Biochemist: The target is a bacterial mannose-6-phosphate isomerase-like protein of the cupin superfamily: MIRRSGEYRTEQREEMRGGKGTVTIEHFWEPKTEMRSHTRMCAKLTIPPGGSIGFHPHDAEEEIFVVIRGTAEADDNGEVVQLGVGDTLLTGNGDGHAIRCTSEEPLELLAVIATY

The starting nanobody, numbered sequentially along its chain, is: QVQLQESGGGLVQAGGSLRLSCAASGNVSSIRVMGWYRQAPGKERELVASITRRGKTKYADSVKGRFTISRDNAKNTVYLQMNSLKPEDTAVYYCAARVYARFGVDQDSPEAYHYWGQGTQVTVSS

The two are predicted to dock like this:
Amino acid sequence: MIRRSGEYRTEQREEMRGGKGTVTIEHFWEPKTEMRSHTRMCAKLTIPPGGSIGFHPHDAEEEIFVVIRGTAEADDNGEVVQLGVGDTLLTGNGDGHAIRCTSEEPLELLAVIATY
Amino acid sequence: QVQLQESGGGLVQAGGSLRLSCAASGNVSSIRVMGWYRQAPGKERELVASITRRGKTKYADSVKGRFTISRDNAKNTVYLQMNSLKPEDTAVYYCAARVYARFGVDQDSPEAYHYWGQGTQVTVSS
């Protein structure tokens, strides 16, 4: 199956997980109805400058972030780290994370969530 | 809600050792970082050591090689082994816990921590 850029189901979440600003989520594929594996999300997240996704744990699942545009500051389960294009963050098994945009351009992440 | 209880403080001669304990209770699964801070009279509260949930440690330069932070996850307790104690180590020692990072705040500052114990006095005599 192929879905073209610009045809994705798009939603916006204000103060996502207690963060700042509005995060735009472009769902590449729908869980269960299209993605038949234990994949709960495969999406592009766009976080505006100064915006963030608040700290949250991932239980019985893991999330991969890939930075595809911009720069970020992340909370990796209590450790603050800087991320740039091509860097990845894996969070699961009861660990948590948060992330904010530190660039003047928007932060763009590929996000994949797999459940156990 | 997290509660922190320190123990192990006291009076010790210079060159001696003490072991501090901090027992955490309540929502302990939310804790990502635990640390020891100290405050000497007339001074600001300063980081002594911290340990992440994954066991990564950090130390103030003034205590490196003398102090060791460790944790027992089964008991939800962190320890501070203090060796080769000096009179300058005399302070109230506070246990602290952080459940997430506060962006834009120095992660070593007291402002970065959400929960605090009541403190335990350590006095090092010459």

Structural biologist: Every structure and every effect on binding here comes from computation, not from measurement.

Biochemist: What happens when the binder's arginine 32 goes to tyrosine and valine 33 to serine?

Structural biologist: The variant badly underperforms the starting design, our template, in silico. In the template, binder Arg32 lies against target Phe55 and Asn77 and hydrogen-bonds to Asn77 and the Gly94 backbone, while binder Val33 rests on target Gly78. The variant cannot be placed reliably, perhaps because those CDR1 contacts are disrupted.

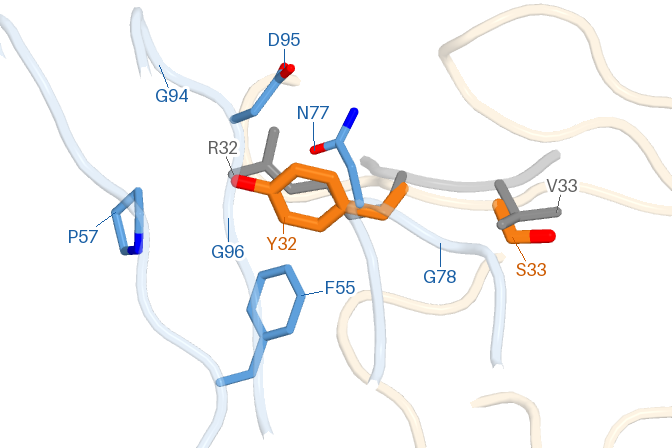
Arginine 32 to tyrosine and valine 33 to serine near target Phe55, Asn77 and Gly78, with old side chains gray, new ones orange and target residues blue. Only one of the repeated predictions is pictured each time, with dashes for its possible hydrogen bonds; some don't hold up in repeat predictions, and the text doesn't count them.

Biochemist: And arginine 32 to methionine, arginine 98 to threonine and glycine 104 to histidine?

Structural biologist: That also underperforms by a wide margin, with no dependable binding geometry. Methionine cannot reproduce Arg32's hydrogen bonds, and threonine may be too short to reach the target's Gly78 backbone as binder Arg98 does. The three effects cannot be separated.

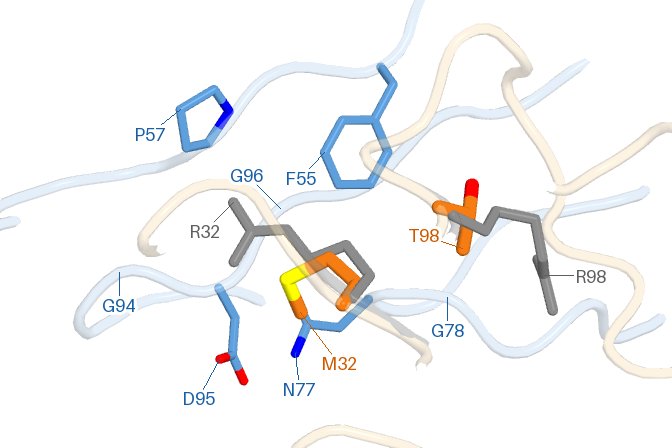
Arginine 32 to methionine and arginine 98 to threonine, overlaid on the template's pose near target Phe55, Asn77 and Gly78.

Biochemist: What about arginine 53 to glutamine and arginine 54 to histidine, in CDR2?

Structural biologist: This pair outperforms the template in silico and is carried forward. Binder Arg53 only grazes target Asn77, whereas Gln53 hydrogen-bonds to it. Binder His54 trades arginine's salt bridges with target Asp76 and Asp95 for a hydrogen bond and packing with Asp95. Shorter polar side chains may fit this patch well, although either substitution could be responsible.

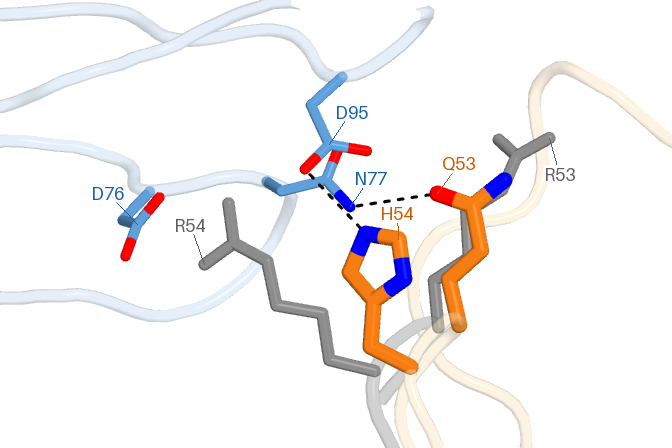
Arginine 53 to glutamine and arginine 54 to histidine beside target Asp76, Asn77 and Asp95.

Biochemist: On that template, how do arginine 32 to serine and tyrosine 100 to phenylalanine fare?

Structural biologist: They underperform heavily. No trustworthy complex emerges, but serine is probably too small to span target Phe55, Asn77 and Gly94 as arginine does. Phenylalanine retains the ring that binder Tyr100 sets against target Phe55.

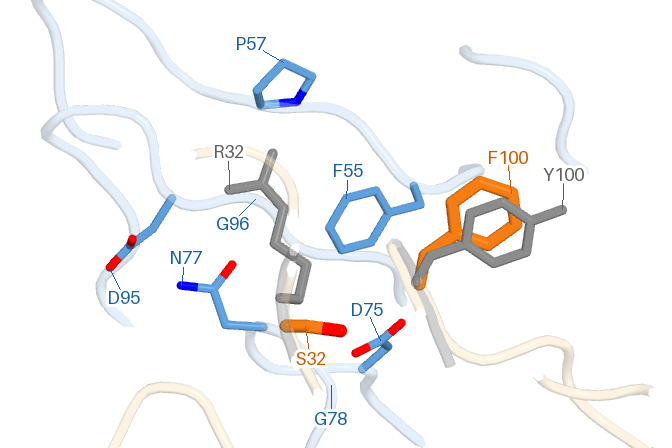
Arginine 32 to serine and tyrosine 100 to phenylalanine near target Phe55, Asp75 and Asn77.

Biochemist: Suppose tyrosine 100 to phenylalanine comes with alanine 101 to serine instead.

Structural biologist: The result underperforms in silico. Binder Phe100 still meets target Phe55. Binder Ser101 keeps alanine's backbone hydrogen bond to target Asp75 and adds bonds to Asp75 and the Gly78 backbone, while packing on Gly78 by binder residues 32 and 101 disappears. Extra hydrogen bonds do not guarantee a better design.

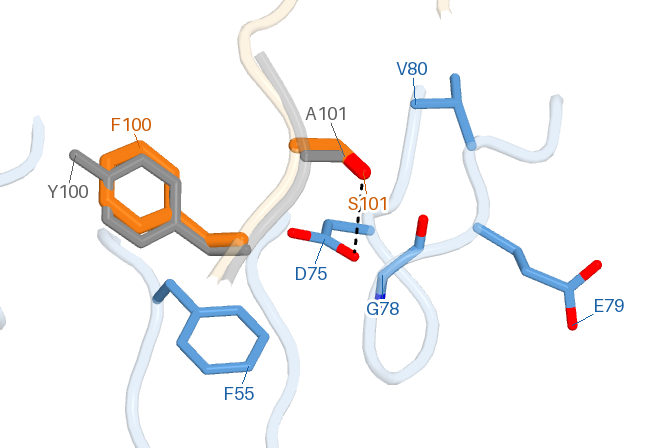
Alanine 101 to serine and tyrosine 100 to phenylalanine beside target Phe55, Asp75 and Gly78.

Biochemist: What comes of returning histidine 54 to arginine and changing alanine 101 to glycine?

Structural biologist: It roughly ties with the template, which stays. Binder Arg54 regains its salt bridges to target Asp76 and Asp95. Binder Gly101 keeps the backbone bond to target Asp75 but loses alanine's packing. The effects may cancel, or both may be small.

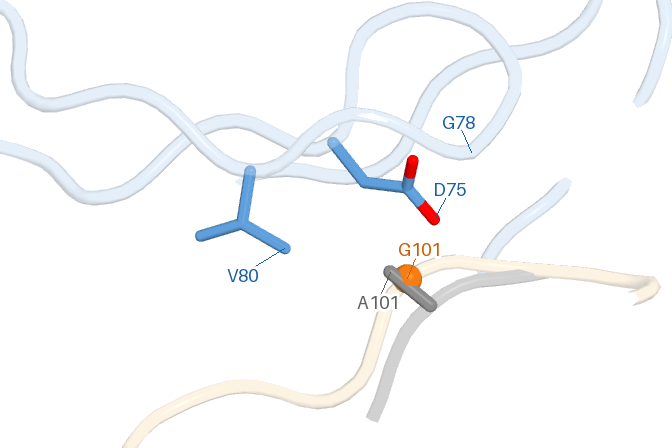
Alanine 101 to glycine beside target Asp75, Gly78 and Val80.

Biochemist: How about valine 99 to leucine, tyrosine 100 to phenylalanine and alanine 101 to serine?

Structural biologist: This combination underperforms. Binder Leu99, like valine, only brushes target Phe55, and binder Phe100 and Ser101 make the same contacts as in their earlier pairing. Leucine does not rescue that pair.

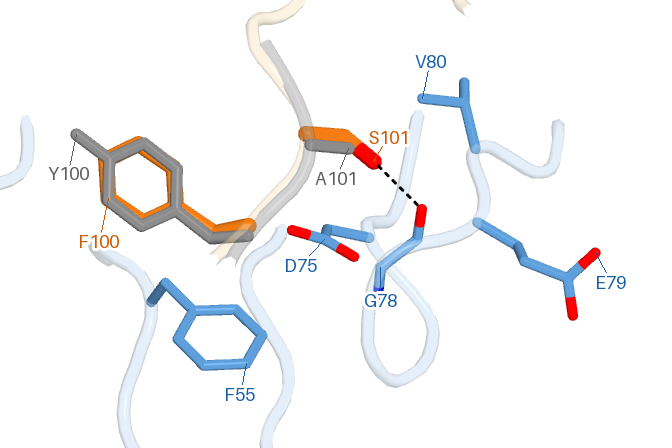
Alanine 101 to serine and tyrosine 100 to phenylalanine among target Phe55, Asp75 and Gly78.

Biochemist: And threonine 52 to histidine, lysine 56 to tyrosine and valine 99 to serine?

Structural biologist: In silico, that round underperforms severely. In the template, binder Thr52 packs against target Glu79, and binder Lys56 forms a salt bridge with it. The variant's placement is uncertain, but removing the positive charge and crowding Glu79 with rings could explain the loss.

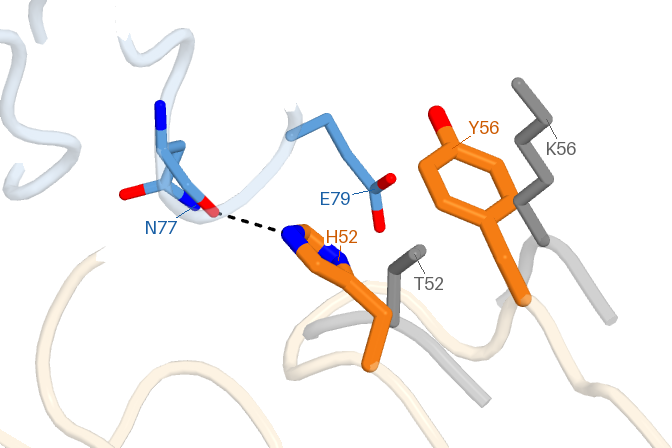
Threonine 52 to histidine and lysine 56 to tyrosine near target Asn77 and Glu79.

Biochemist: What do arginine 32 to glutamate and phenylalanine 103 to glycine do?

Structural biologist: They greatly underperform, leaving no credible arrangement. Glutamate reverses the charge near an acidic stretch of the target. Glycine removes the ring that lies across target Glu73, Ala74, Asp75, Ala98 and Arg100. Either change might be enough.

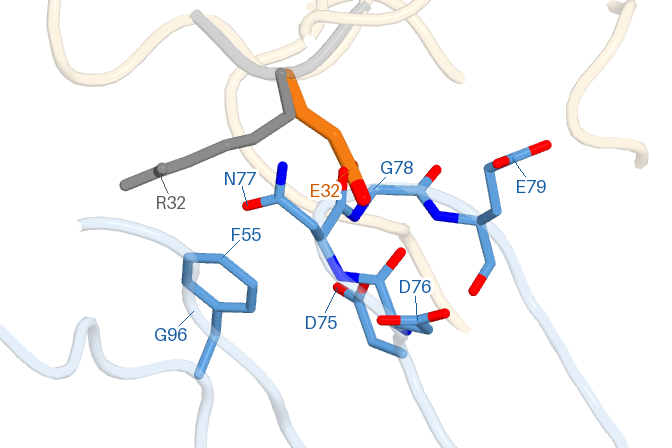
Arginine 32 to glutamate, overlaid on the template's pose near target Phe55, Asp76 and Asn77.

Biochemist: Consider arginine 98 to tyrosine with tyrosine 100 to tryptophan.

Structural biologist: That underperforms the template. Binder Tyr98 keeps the hydrogen bond to the target's Gly78 backbone and adds packing there, while binder Arg32 loses its own Gly78 contact. Binder Trp100 still rests on target Phe55. These similar contacts do not readily explain the drop.

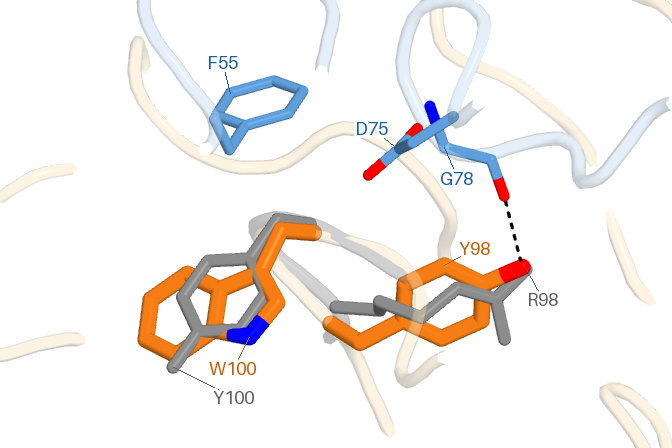
Tyrosine 100 to tryptophan and arginine 98 to tyrosine beside target Phe55, Asp75 and Gly78.

Biochemist: How do arginine 98 to lysine, valine 99 to leucine and alanine 101 to serine fare?

Structural biologist: Together they outperform in silico, giving a new template. Binder Ser101 again adds hydrogen bonds to target Asp75 and the Gly78 backbone. Binder Lys98 gives up arginine's bond to Gly78, and Leu99 hardly reaches target Phe55. The earlier variant with Leu99 and Ser101 underperforms, so the difference lies in gaining Lys98, keeping Tyr100, or both. The contacts do not show why.

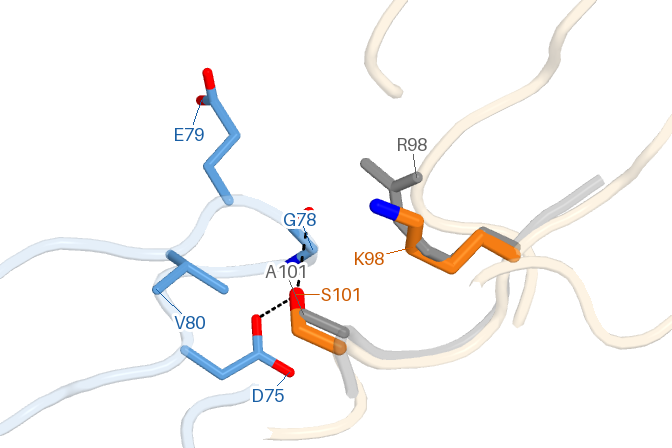
Alanine 101 to serine and arginine 98 to lysine beside target Asp75 and Gly78.

Biochemist: From there, what about arginine 32 to tyrosine, serine 101 to alanine and glycine 104 to serine?

Structural biologist: The design underperforms sharply and has no well-defined pose. Alanine removes serine's hydroxyl, and tyrosine probably cannot copy arginine's bonds to target Asn77 and Gly94. Binder Gly104 only skims target Glu73 and Arg100, so its part is unclear.

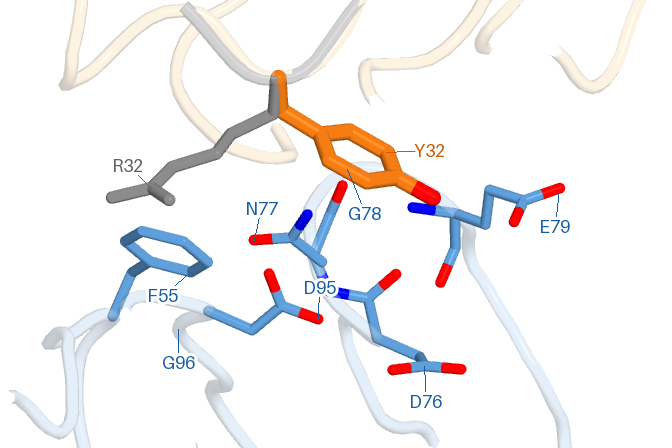
Arginine 32 to tyrosine, overlaid on the template's pose near target Phe55, Asn77 and Asp95.

Biochemist: And tyrosine 100 to isoleucine, phenylalanine 103 to lysine and glutamine 107 to leucine?

Structural biologist: These underperform by a long way. The new contacts cannot be trusted, but two aromatic rings are gone, and lysine may be repelled by target Arg100. Binder Gln107's packing against target Val80 could also suffer.

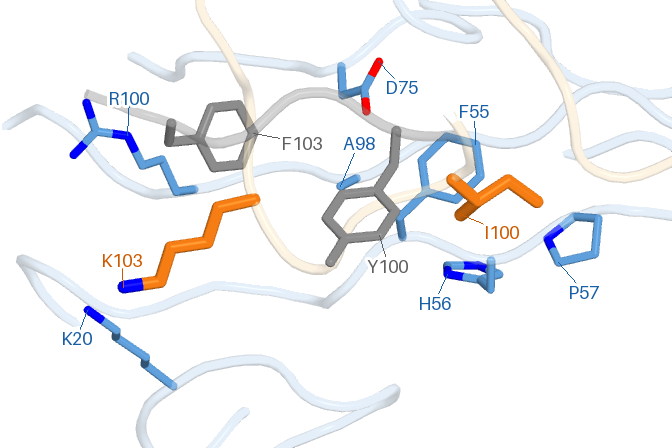
Phenylalanine 103 to lysine and tyrosine 100 to isoleucine, overlaid on the template's pose near target Phe55, Ala98 and Arg100.

Biochemist: What follows from serine 101 to lysine and phenylalanine 103 to tyrosine?

Structural biologist: The pair strongly underperforms in silico, with no convincing complex. Lysine might seem suited to target Asp75, but it may not fit where serine sits. Tyrosine's added hydroxyl could also be awkward against the target strands beneath binder Phe103.

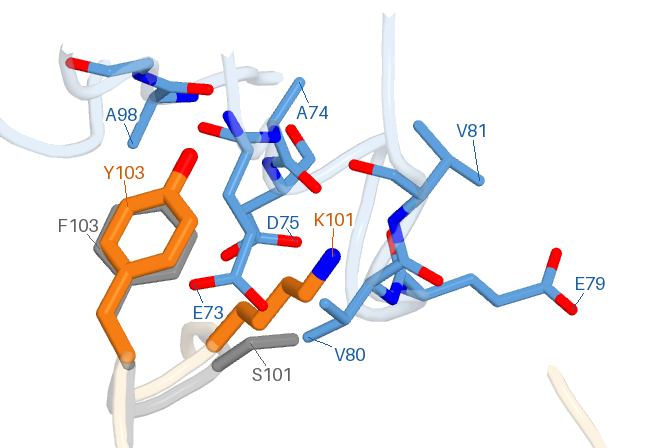
Phenylalanine 103 to tyrosine and serine 101 to lysine, overlaid on the template's pose near target Glu73, Asp75 and Ala98.

Biochemist: How about leucine 99 to glycine, serine 101 to alanine and phenylalanine 103 to asparagine?

Structural biologist: That underperforms drastically too, and its position on the target is unresolved. Small, polar asparagine is unlikely to replace phenylalanine's broad packing, alanine lacks serine's side-chain hydrogen bonding, and glycine may loosen CDR3.

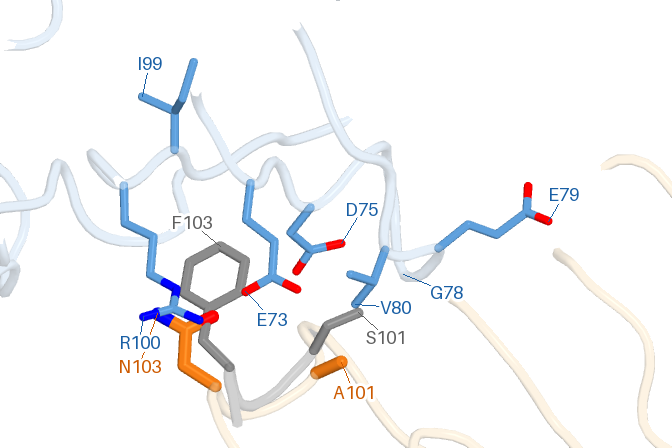
Phenylalanine 103 to asparagine and serine 101 to alanine, overlaid on the template's pose near target Glu73, Asp75 and Arg100.

Biochemist: Which design is best overall?

Structural biologist: The template carrying Gln53, His54, Lys98, Leu99 and Ser101, which far outperforms the starting nanobody in silico: QVQLQESGGGLVQAGGSLRLSCAASGNVSSIRVMGWYRQAPGKERELVASITQHGKTKYADSVKGRFTISRDNAKNTVYLQMNSLKPEDTAVYYCAAKLYSRFGVDQDSPEAYHYWGQGTQVTVSS

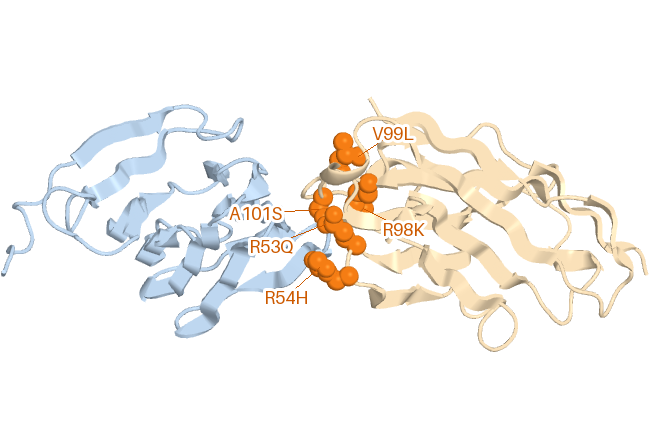
The final complex, with the target pale blue, the binder pale orange and side chains that differ from the start as orange spheres.

Biochemist: So what does this target want from a binder?

Structural biologist: The predictions favor arginine at binder position 32, reaching target Phe55, Asn77 and Gly94, and phenylalanine at 103, covering target strand residues 73 to 75 and 98 to 100. Every variant replacing either does far worse, though always alongside other substitutions.

In CDR2, they favor polar partners: glutamine at 53 for target Asn77, histidine at 54 for target Asp95, though arginine may serve too, and threonine at 52 with lysine at 56 for target Glu79. In CDR3, they favor tyrosine at 100 against target Phe55 and a small residue at 101 beside target Asp75, with serine succeeding in the company of binder Lys98, Leu99 and Tyr100. Binder Val33 and Gln107 add packing against target Gly78 and Val80, respectively.

The predictions argue against removing the charge at binder position 32 or 56, adding bulk at 52 or 101, and exchanging the rings at 100 and 103, even for close aromatic relatives.